Designing a minibinder against a putative viral lectin/glucanase

A tyrosine projects from a loop at the end of one of the target's strands, offering a binder both an aromatic face and a hydroxyl. The target is a putative lectin/glucanase superfamily protein from a viral metagenome, possibly a single domain of it, and the binder has 88 residues. Every structure and every effect on binding described here is computed, not measured.

Target sequence: MQNHGTPTAITTTVLNSGLAVPTYNGSTSKIAIGDMAVNIFSALMWIYPDDNTTRSILDLDGGTTSLELDGSGDLTATGWTTPTRYINGAVANAVTQSAWSLIAVTTATGIDASNVTLGQEASFFDGMMWGCRFYTYTLTWDEIARIYASKLRWFQ

Starting binder: MSEKIKERFKEAAEIIKKLYKKFSKDYPLEIIGPGYDEKEKTLFVIFNLIEFVDGEPRIIREFKLNVKLDDEKDFEEFKEKYEKILNN

Folding the sequences together gives this model.
């Protein structure tokens, strides 16, 4: 049951591990979560981008605060105050095309998650996303590394 | 989505939002969802109340919510259960 929010044009891919993941088509796919009515300090999810073009990942508030890939495959946290970006449990921003990565972004300043959408903001995500989590506290490096280690086997 | 299901979706989402507000006053939250299964017409979410023990986060209570929006009995039971929690 990996439908988060109201899905549009989402298909399912079953990985070698047996894990079923939502798949985004790069043009219409999204999951509309809406108003969460909390302040978010961390967001975390597994992604498999099919290409390295400019692609939206997460919109928190209807167009001001977002996560995206920047056309070189770097994770960008637009509108976040002093964000820290993590790839696979390490402070980094480069995401490998056609590979699973755990991404996480943290901040010390709460973001009003007033209109949340997975897969769309200015563009559309092309690939797979799984296990999006939101935190009303700032995750530490150690916490992110432990989440990475605990789930990695499902993506190998 | 039928008009009745859309209305029930909105009501359930509002209850979930109120639960987040209530518990986030006292606890950090980990939120997984909300999600909607179109085949089953089911809205679902998991959210966890967190407490830090020696700097380590621990889940002290898990809320695993789901409601079938096309099932009037299930929807009314969901509302009664969680409105009681909200008023406690």
């Amino acid at each position: 049951m990996q439908n988060h929010g109201t899905p549009t044009a989402i298909t399912t891919t079953v990985l070698n591990s047996g894990l079923a993941v939502p798949t985004y088509n790069g043009s219409t796919s999204k999951i509309a979560i809406g108003d969460m009515a909390v302040n978010i300090f961390s967001a975390l999810m597994w992604i498999y981008p099919d290409d390295n073009t400019t692609r939206s990942i997460l919109d928190l508030d209807g167009g001001t605060t977002s996560l995206e890939l920047d056309g070189s495959g770097d994770l960008t946290a637009t509108g976040w105050t002093t964000p820290t970006r993590y790839i696979n449990g390490a402070v980094a921003n480069a995401v490998t095309q056609s590979a699973w990565s755990l991404i996480a972004v943290t901040t010390a300043t709460g973001i009003d998650a007033s209109n949340v959408t997975l897969g769309q903001e200015a563009s559309f995500f092309d690939g797979m996303m799984w296990g999006c989590r939101f935190y009303t506290y700032t995750l530490t490096w150690d916490e992110i590394a432990r989440i990475y280690a605990s789930k990695l086997r499902w993506f190998q | 989505m039928s008009e009745k299901i859309k209305e029930r979706f909105k009501e359930a989402a509002e209850i979930i939002k109120k639960l987040y507000k209530k518990f986030s006053k006292d606890y950090p939250l980990e939120i997984i969802g909300p999600g909607y299964d179109e085949k089953e017409k089911t809205l679902f979410v998991i959210f966890n109340l967190i407490e830090f023990v020696d700097g380590e986060p621990r889940i002290i209570r898990e809320f695993k919510l789901n409601v079938k929006l096309d099932d009037e009995k299930d929807f009314e039971e969901f509302k009664e259960k969680y409105e009681k929690i909200l008023n406690n």

That tyrosine is the target's Tyr137, and the binder surrounds it with Pro28, Ile50 and Phe52. The binder's first strand forms backbone hydrogen bonds with target Phe134 and Thr136, while its first helix lies against the target segment from Asp35 to Val38. Each mutant is made from, and compared with, the working design, the best sequence so far.

With Y20F, predicted affinity increases. Tyr20, in the binder's first helix, rests against target Val38, and phenylalanine keeps that contact while adding Met36. Both neighbors are nonpolar, so they probably suit a side chain without a hydroxyl. This mutant becomes the working design.

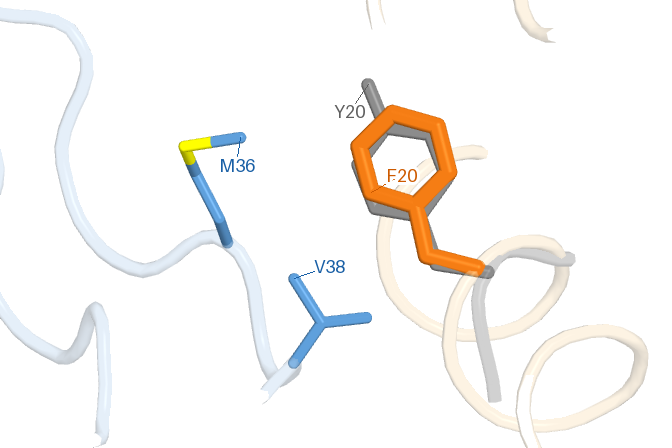
Y20F beside target Met36 and Val38, with the old side chain in gray, the new one in orange and target residues in blue. These views use one predicted model apiece and draw its polar contacts as dashes; only those that persist from model to model count as bonds in the text.

K17D+F20L is predicted to bind more weakly and is discarded. Lys17, in the same helix, forms a salt bridge with target Asp35, whereas aspartate puts a negative charge beside another. Leu20 also only grazes target Met36 and Val38, so either substitution could be responsible.

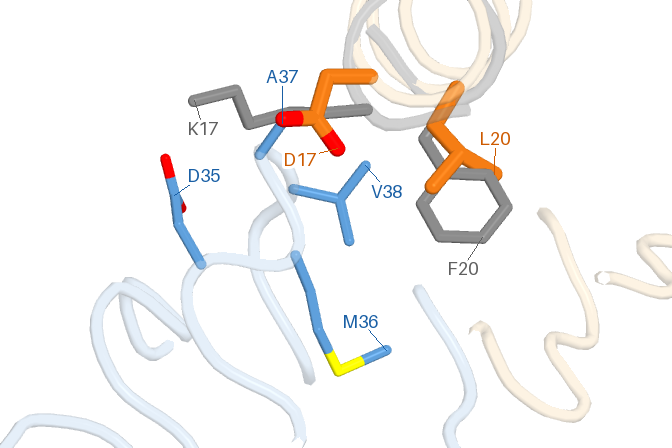
K17D+F20L with target Asp35, Met36, Ala37 and Val38.

F20L alone leaves computed binding about the same, and Phe20 stays. Leucine again makes little contact with target Met36 and Val38, so close packing here seems dispensable. The comparison points to Asp17, and probably its charge, as the cause of the preceding loss.

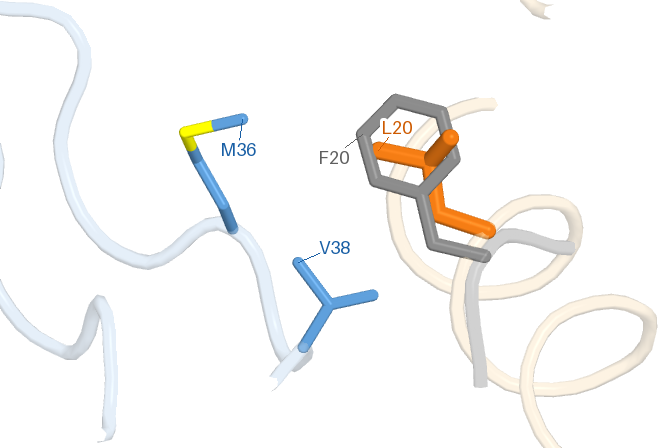
F20L with target Met36 and Val38.

P28A+G33P scores level with the working design and is not kept. Alanine still reaches target Tyr137 from the binder's loop. At position 33, proline rests on target Ile33, Cys132 and Phe134, which glycine hardly engages. Binder Phe20 and Pro34 lose contacts, however, and the changes may cancel.

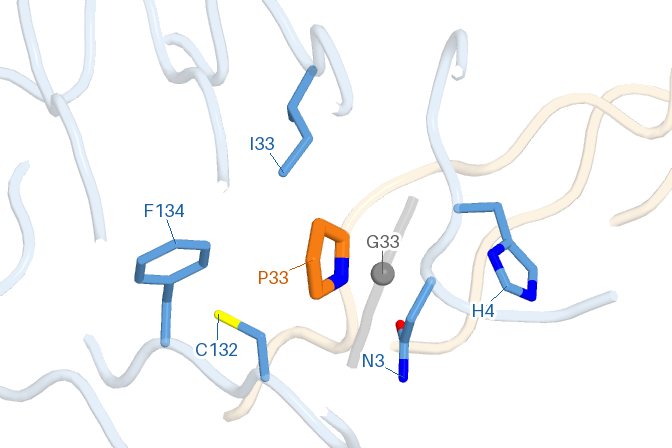
G33P with target Ile33, Cys132 and Phe134.

For E30Y+I31E, predicted binding is far weaker, and the pair is dropped. In the binder's first strand, Glu30 makes a salt bridge with target Arg133 and a hydrogen bond to Tyr135, while Ile31 lies against target Met36. The mutant cannot be placed reliably on the target, so its contacts are unknown. Removing a charge pair and putting a carboxylate beside methionine are both plausible costs.

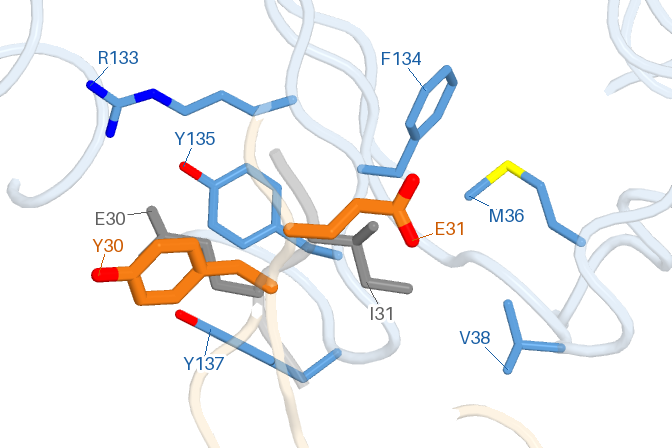
E30Y+I31E laid onto the earlier design's pose, with target Met36, Arg133, Phe134 and Tyr135.

D37L+I50W scores far below the working design and is rejected. Position 37, in the binder's second strand, merely trades target Met1 for Gln2. In the third strand, Ile50 sits against target Tyr137, but tryptophan scarcely reaches it, and binder Phe20 loses target Met36. The bulky indole may fit poorly, although neither substitution is tested alone.

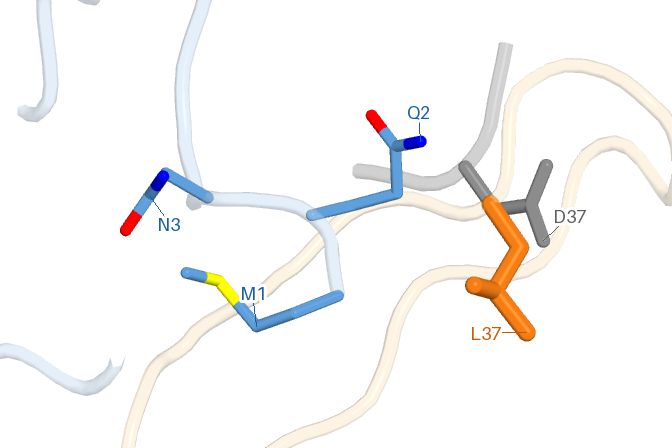
D37L with target Met1, Gln2 and Asn3.

Computed binding goes up with K6P+G35E, which becomes the working design. Position 6, in the first helix, has no lasting contact with the target as either residue. In the second strand, Gly35 brushes target Asn3, His4 and Gly5, and glutamate brushes only His4. Binder Pro34 gains target His4, while Phe20 loses target Val38. These small changes do not explain the gain.

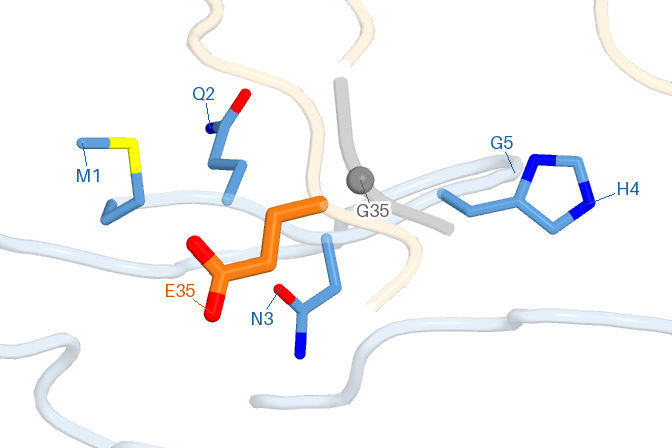
G35E with target Asn3, His4 and Gly5.

With L29Y, predicted affinity decreases sharply, so Leu29 stays. Tyrosine preserves this strand position's backbone hydrogen bonds to target Thr136 and adds contact with Val38. Yet the whole binder shifts, and its Phe9 and Pro34 leave target His4. The ring is probably too large to fit without moving its surroundings.

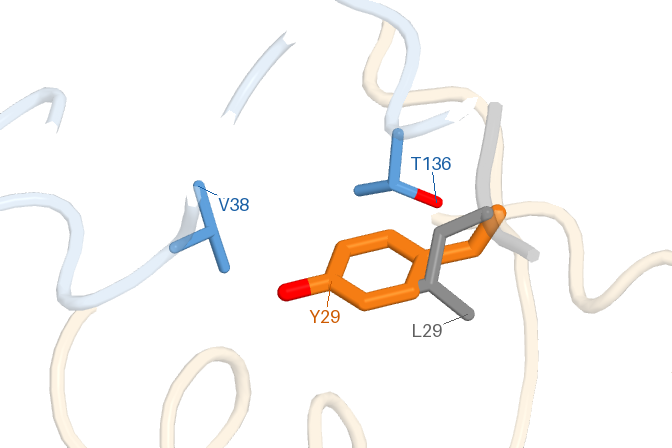
L29Y with target Val38 and Thr136.

L29A makes little difference to predicted binding and is not adopted. Alanine gives up leucine's side-chain packing on target Thr136 but retains the backbone hydrogen bonds. Position 29 therefore seems to contribute through its main chain, tolerating a smaller side chain much more readily than an aromatic one.

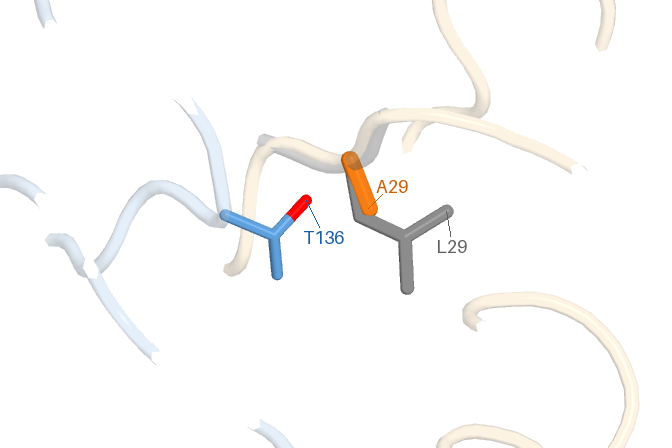
L29A with target Thr136.

K17L+I31K is predicted to bind much more weakly and is abandoned. Leu17 touches target Met36 in place of Asp35 and Ala37, forfeiting the salt bridge. Lys31 keeps the backbone hydrogen bond to target Phe134 but loses isoleucine's packing against that residue, and the binder moves. The lost charge pair and the new charge among nonpolar neighbors may both contribute.

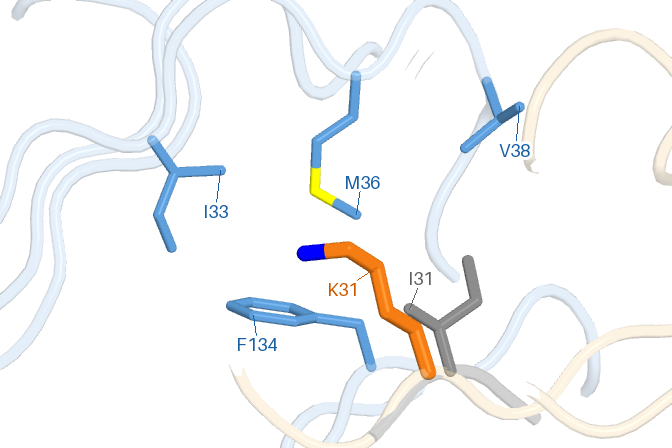
I31K with target Ile33, Met36, Val38 and Phe134.

E35G+F52Y scores below the working design, which stands. Tyr52, in the third strand, holds phenylalanine's contact with target Tyr137 and adds a hydrogen bond to Glu143. The restored Gly35 only skims target His4 and Gly5. The loss would fit a benefit from Glu35, but the new hydroxyl could also cost more in desolvation than its bond repays.

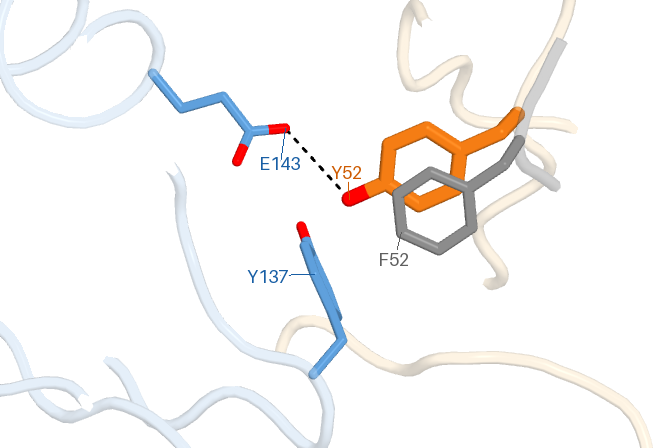
F52Y with target Tyr137 and Glu143.

Computed binding goes down with K21I+P57Y, and neither substitution is retained. Ile21, in the first helix, meets target Ala37 more closely than lysine does. Tyr57, in the fourth strand, adds target Tyr137 to proline's contact with Glu143. However, binder Phe52 loses that same Tyr137, and binder Glu56 loses its salt bridge with target Arg146. The new ring may displace useful neighbors.

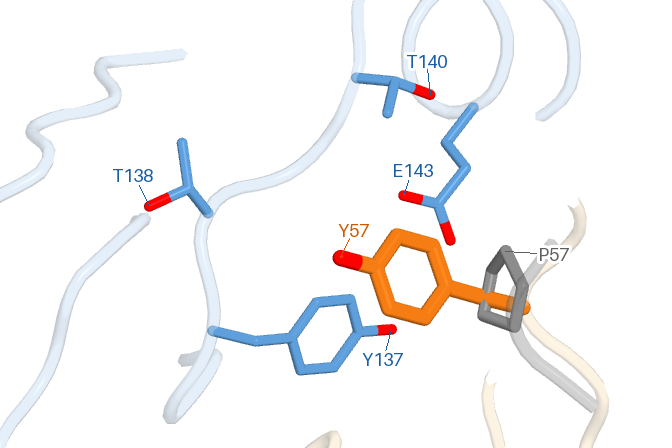
P57Y with target Tyr137, Thr138, Thr140 and Glu143.

For I31Y+E38Q, predicted affinity decreases, and the working design is unchanged. Tyr31 keeps isoleucine's contacts with target Met36 and Phe134, though binder Leu29 no longer packs against target Thr136. In a binder loop, Gln38 grazes target Pro7, where glutamate has no regular partner. Crowding along the strand is possible, but the contacts give no clear cause.

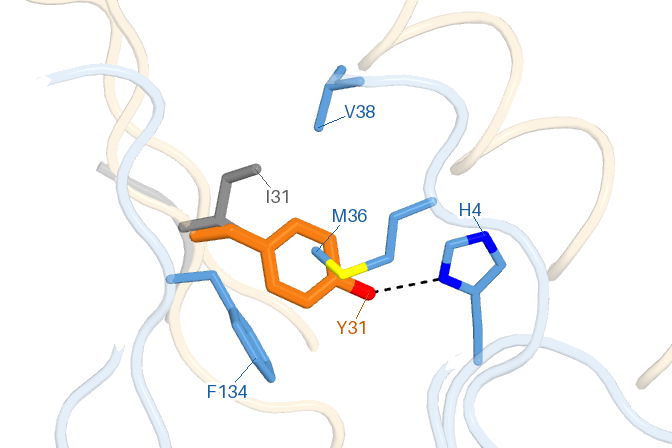
I31Y with target Met36, Val38 and Phe134.

E38L scores about the same as the working design and is set aside. Leucine settles against target Pro7, a chemically reasonable pairing that brings no predicted gain. Since losing Glu38 is tolerated here, Tyr31 is the likelier liability in the preceding mutant.

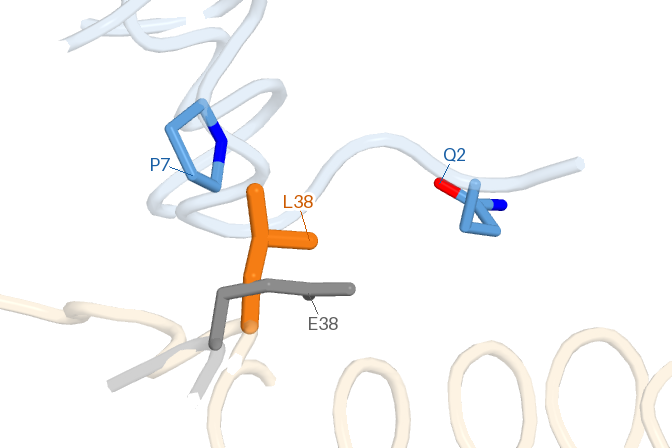
E38L with target Gln2 and Pro7.

Predicted binding holds steady with F20L+I50V, which is not carried forward. Leu20 again loosens the contact with target Met36, while valine, like isoleucine, lies against target Tyr137. A small branched side chain appears sufficient at position 50.

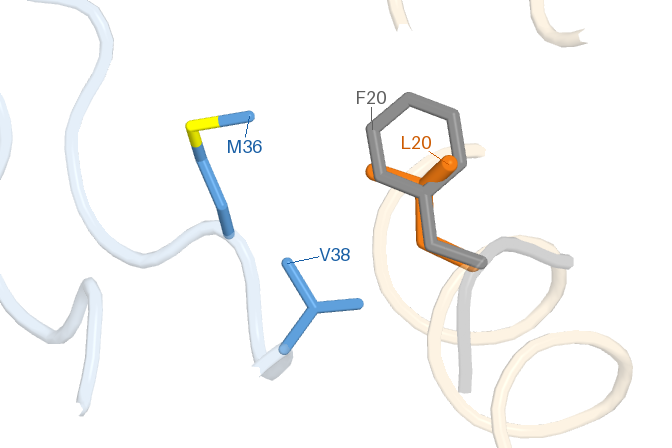
F20L with target Met36 and Val38.

E38D+Y82I is predicted to bind more tightly and becomes the working design. Unlike the longer glutamate, Asp38 lies against target Ile10 and Thr11 and makes a backbone hydrogen bond to Thr12. The binder shifts, bringing its Phe9 from target His4 onto target Pro7 and Ile31. Position 82, in the second helix, stays clear of the target with either residue. Asp38 offers the more direct explanation, but Ile82 could act through the binder's fold.

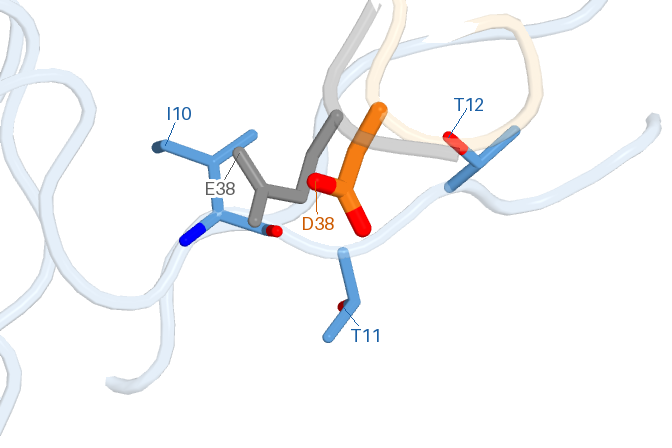
E38D with target Ile10, Thr11 and Thr12, the old binder laid onto the new pose.

With F9L+E35K, computed binding goes down, and the pair is discarded. Phe9, in the first helix, spans target Thr6, Pro7 and Ile31, and binder Glu35 now rests on target Pro22. Leucine and lysine lose these contacts as the binder shifts toward target His4. Either the smaller side chain or the reversed charge may undo the new arrangement.

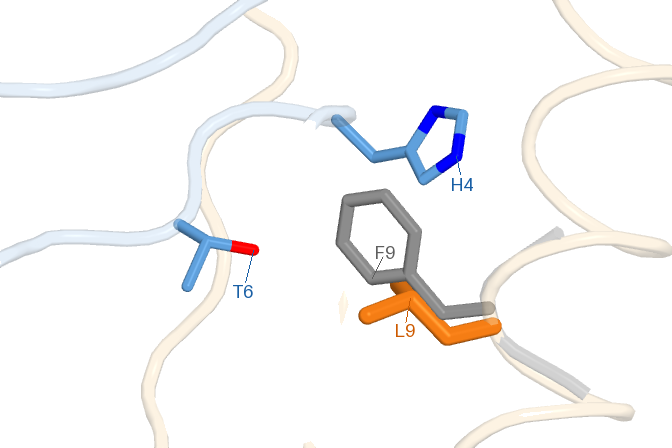
F9L with target His4 and Thr6, the old binder laid onto the new pose.

I5L+L29Y scores below the working design and is not kept. Leu5, in the first helix, loses isoleucine's faint contact with target Thr6 and Pro7. Tyr29 again reaches target Val38 and Thr136, but binder Ile31 stops packing against target Phe134. This agrees with crowding at position 29, though Leu5 may share the cost.

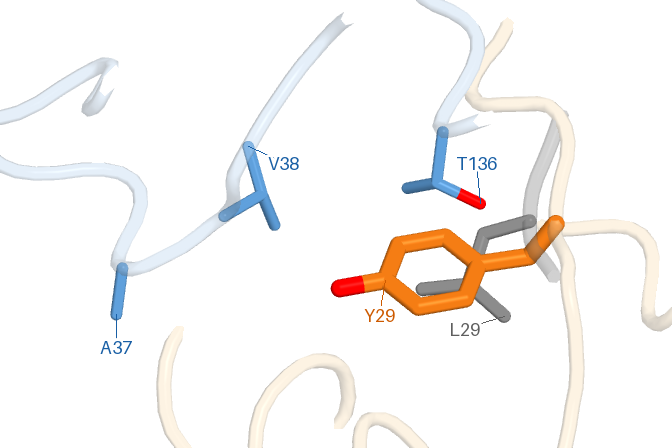
L29Y with target Ala37, Val38 and Thr136.

The best design overall carries K6P+Y20F+G35E+E38D+Y82I. Its predicted binding is far stronger than that of the starting binder, and its interface is modelled with confidence.

Final binder: MSEKIPERFKEAAEIIKKLFKKFSKDYPLEIIGPEYDDKEKTLFVIFNLIEFVDGEPRIIREFKLNVKLDDEKDFEEFKEKIEKILNN

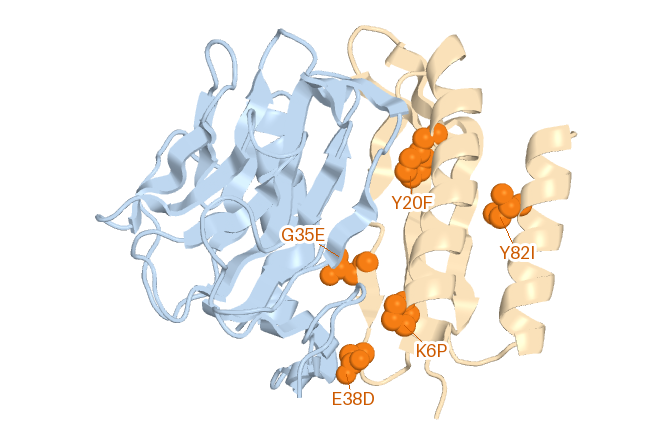
The final complex, with the target in pale blue, the binder in pale orange and side chains that differ from the start as orange spheres.

The predictions favor a binder whose residues 29 to 33 form backbone hydrogen bonds with target Thr136, Phe134 and Cys132. Along this strand, they favor leucine or alanine at 29, Glu30 facing target Arg133 and Tyr135, and a compact nonpolar Ile31, although the evidence for 30 and 31 comes from paired substitutions. In the first helix, phenylalanine or leucine suits position 20 near target Met36, and lysine suits 17 beside target Asp35, even though the final model shows packing there without the salt bridge.

At one end of the interface, the favored designs surround target Tyr137 with isoleucine or valine at 50, Phe52 and Pro57, and pair Glu56 with target Arg146. At the other, Phe9, Glu35 and a short Asp38 meet target Pro7, Pro22 and Thr12 respectively. The predictions argue most clearly against tyrosine at 29 and aspartate at 17, and more tentatively against charge or bulk at 31 and large rings at 50 or 57. Added contact alone does not ensure stronger predicted binding, particularly when it displaces contacts already in place.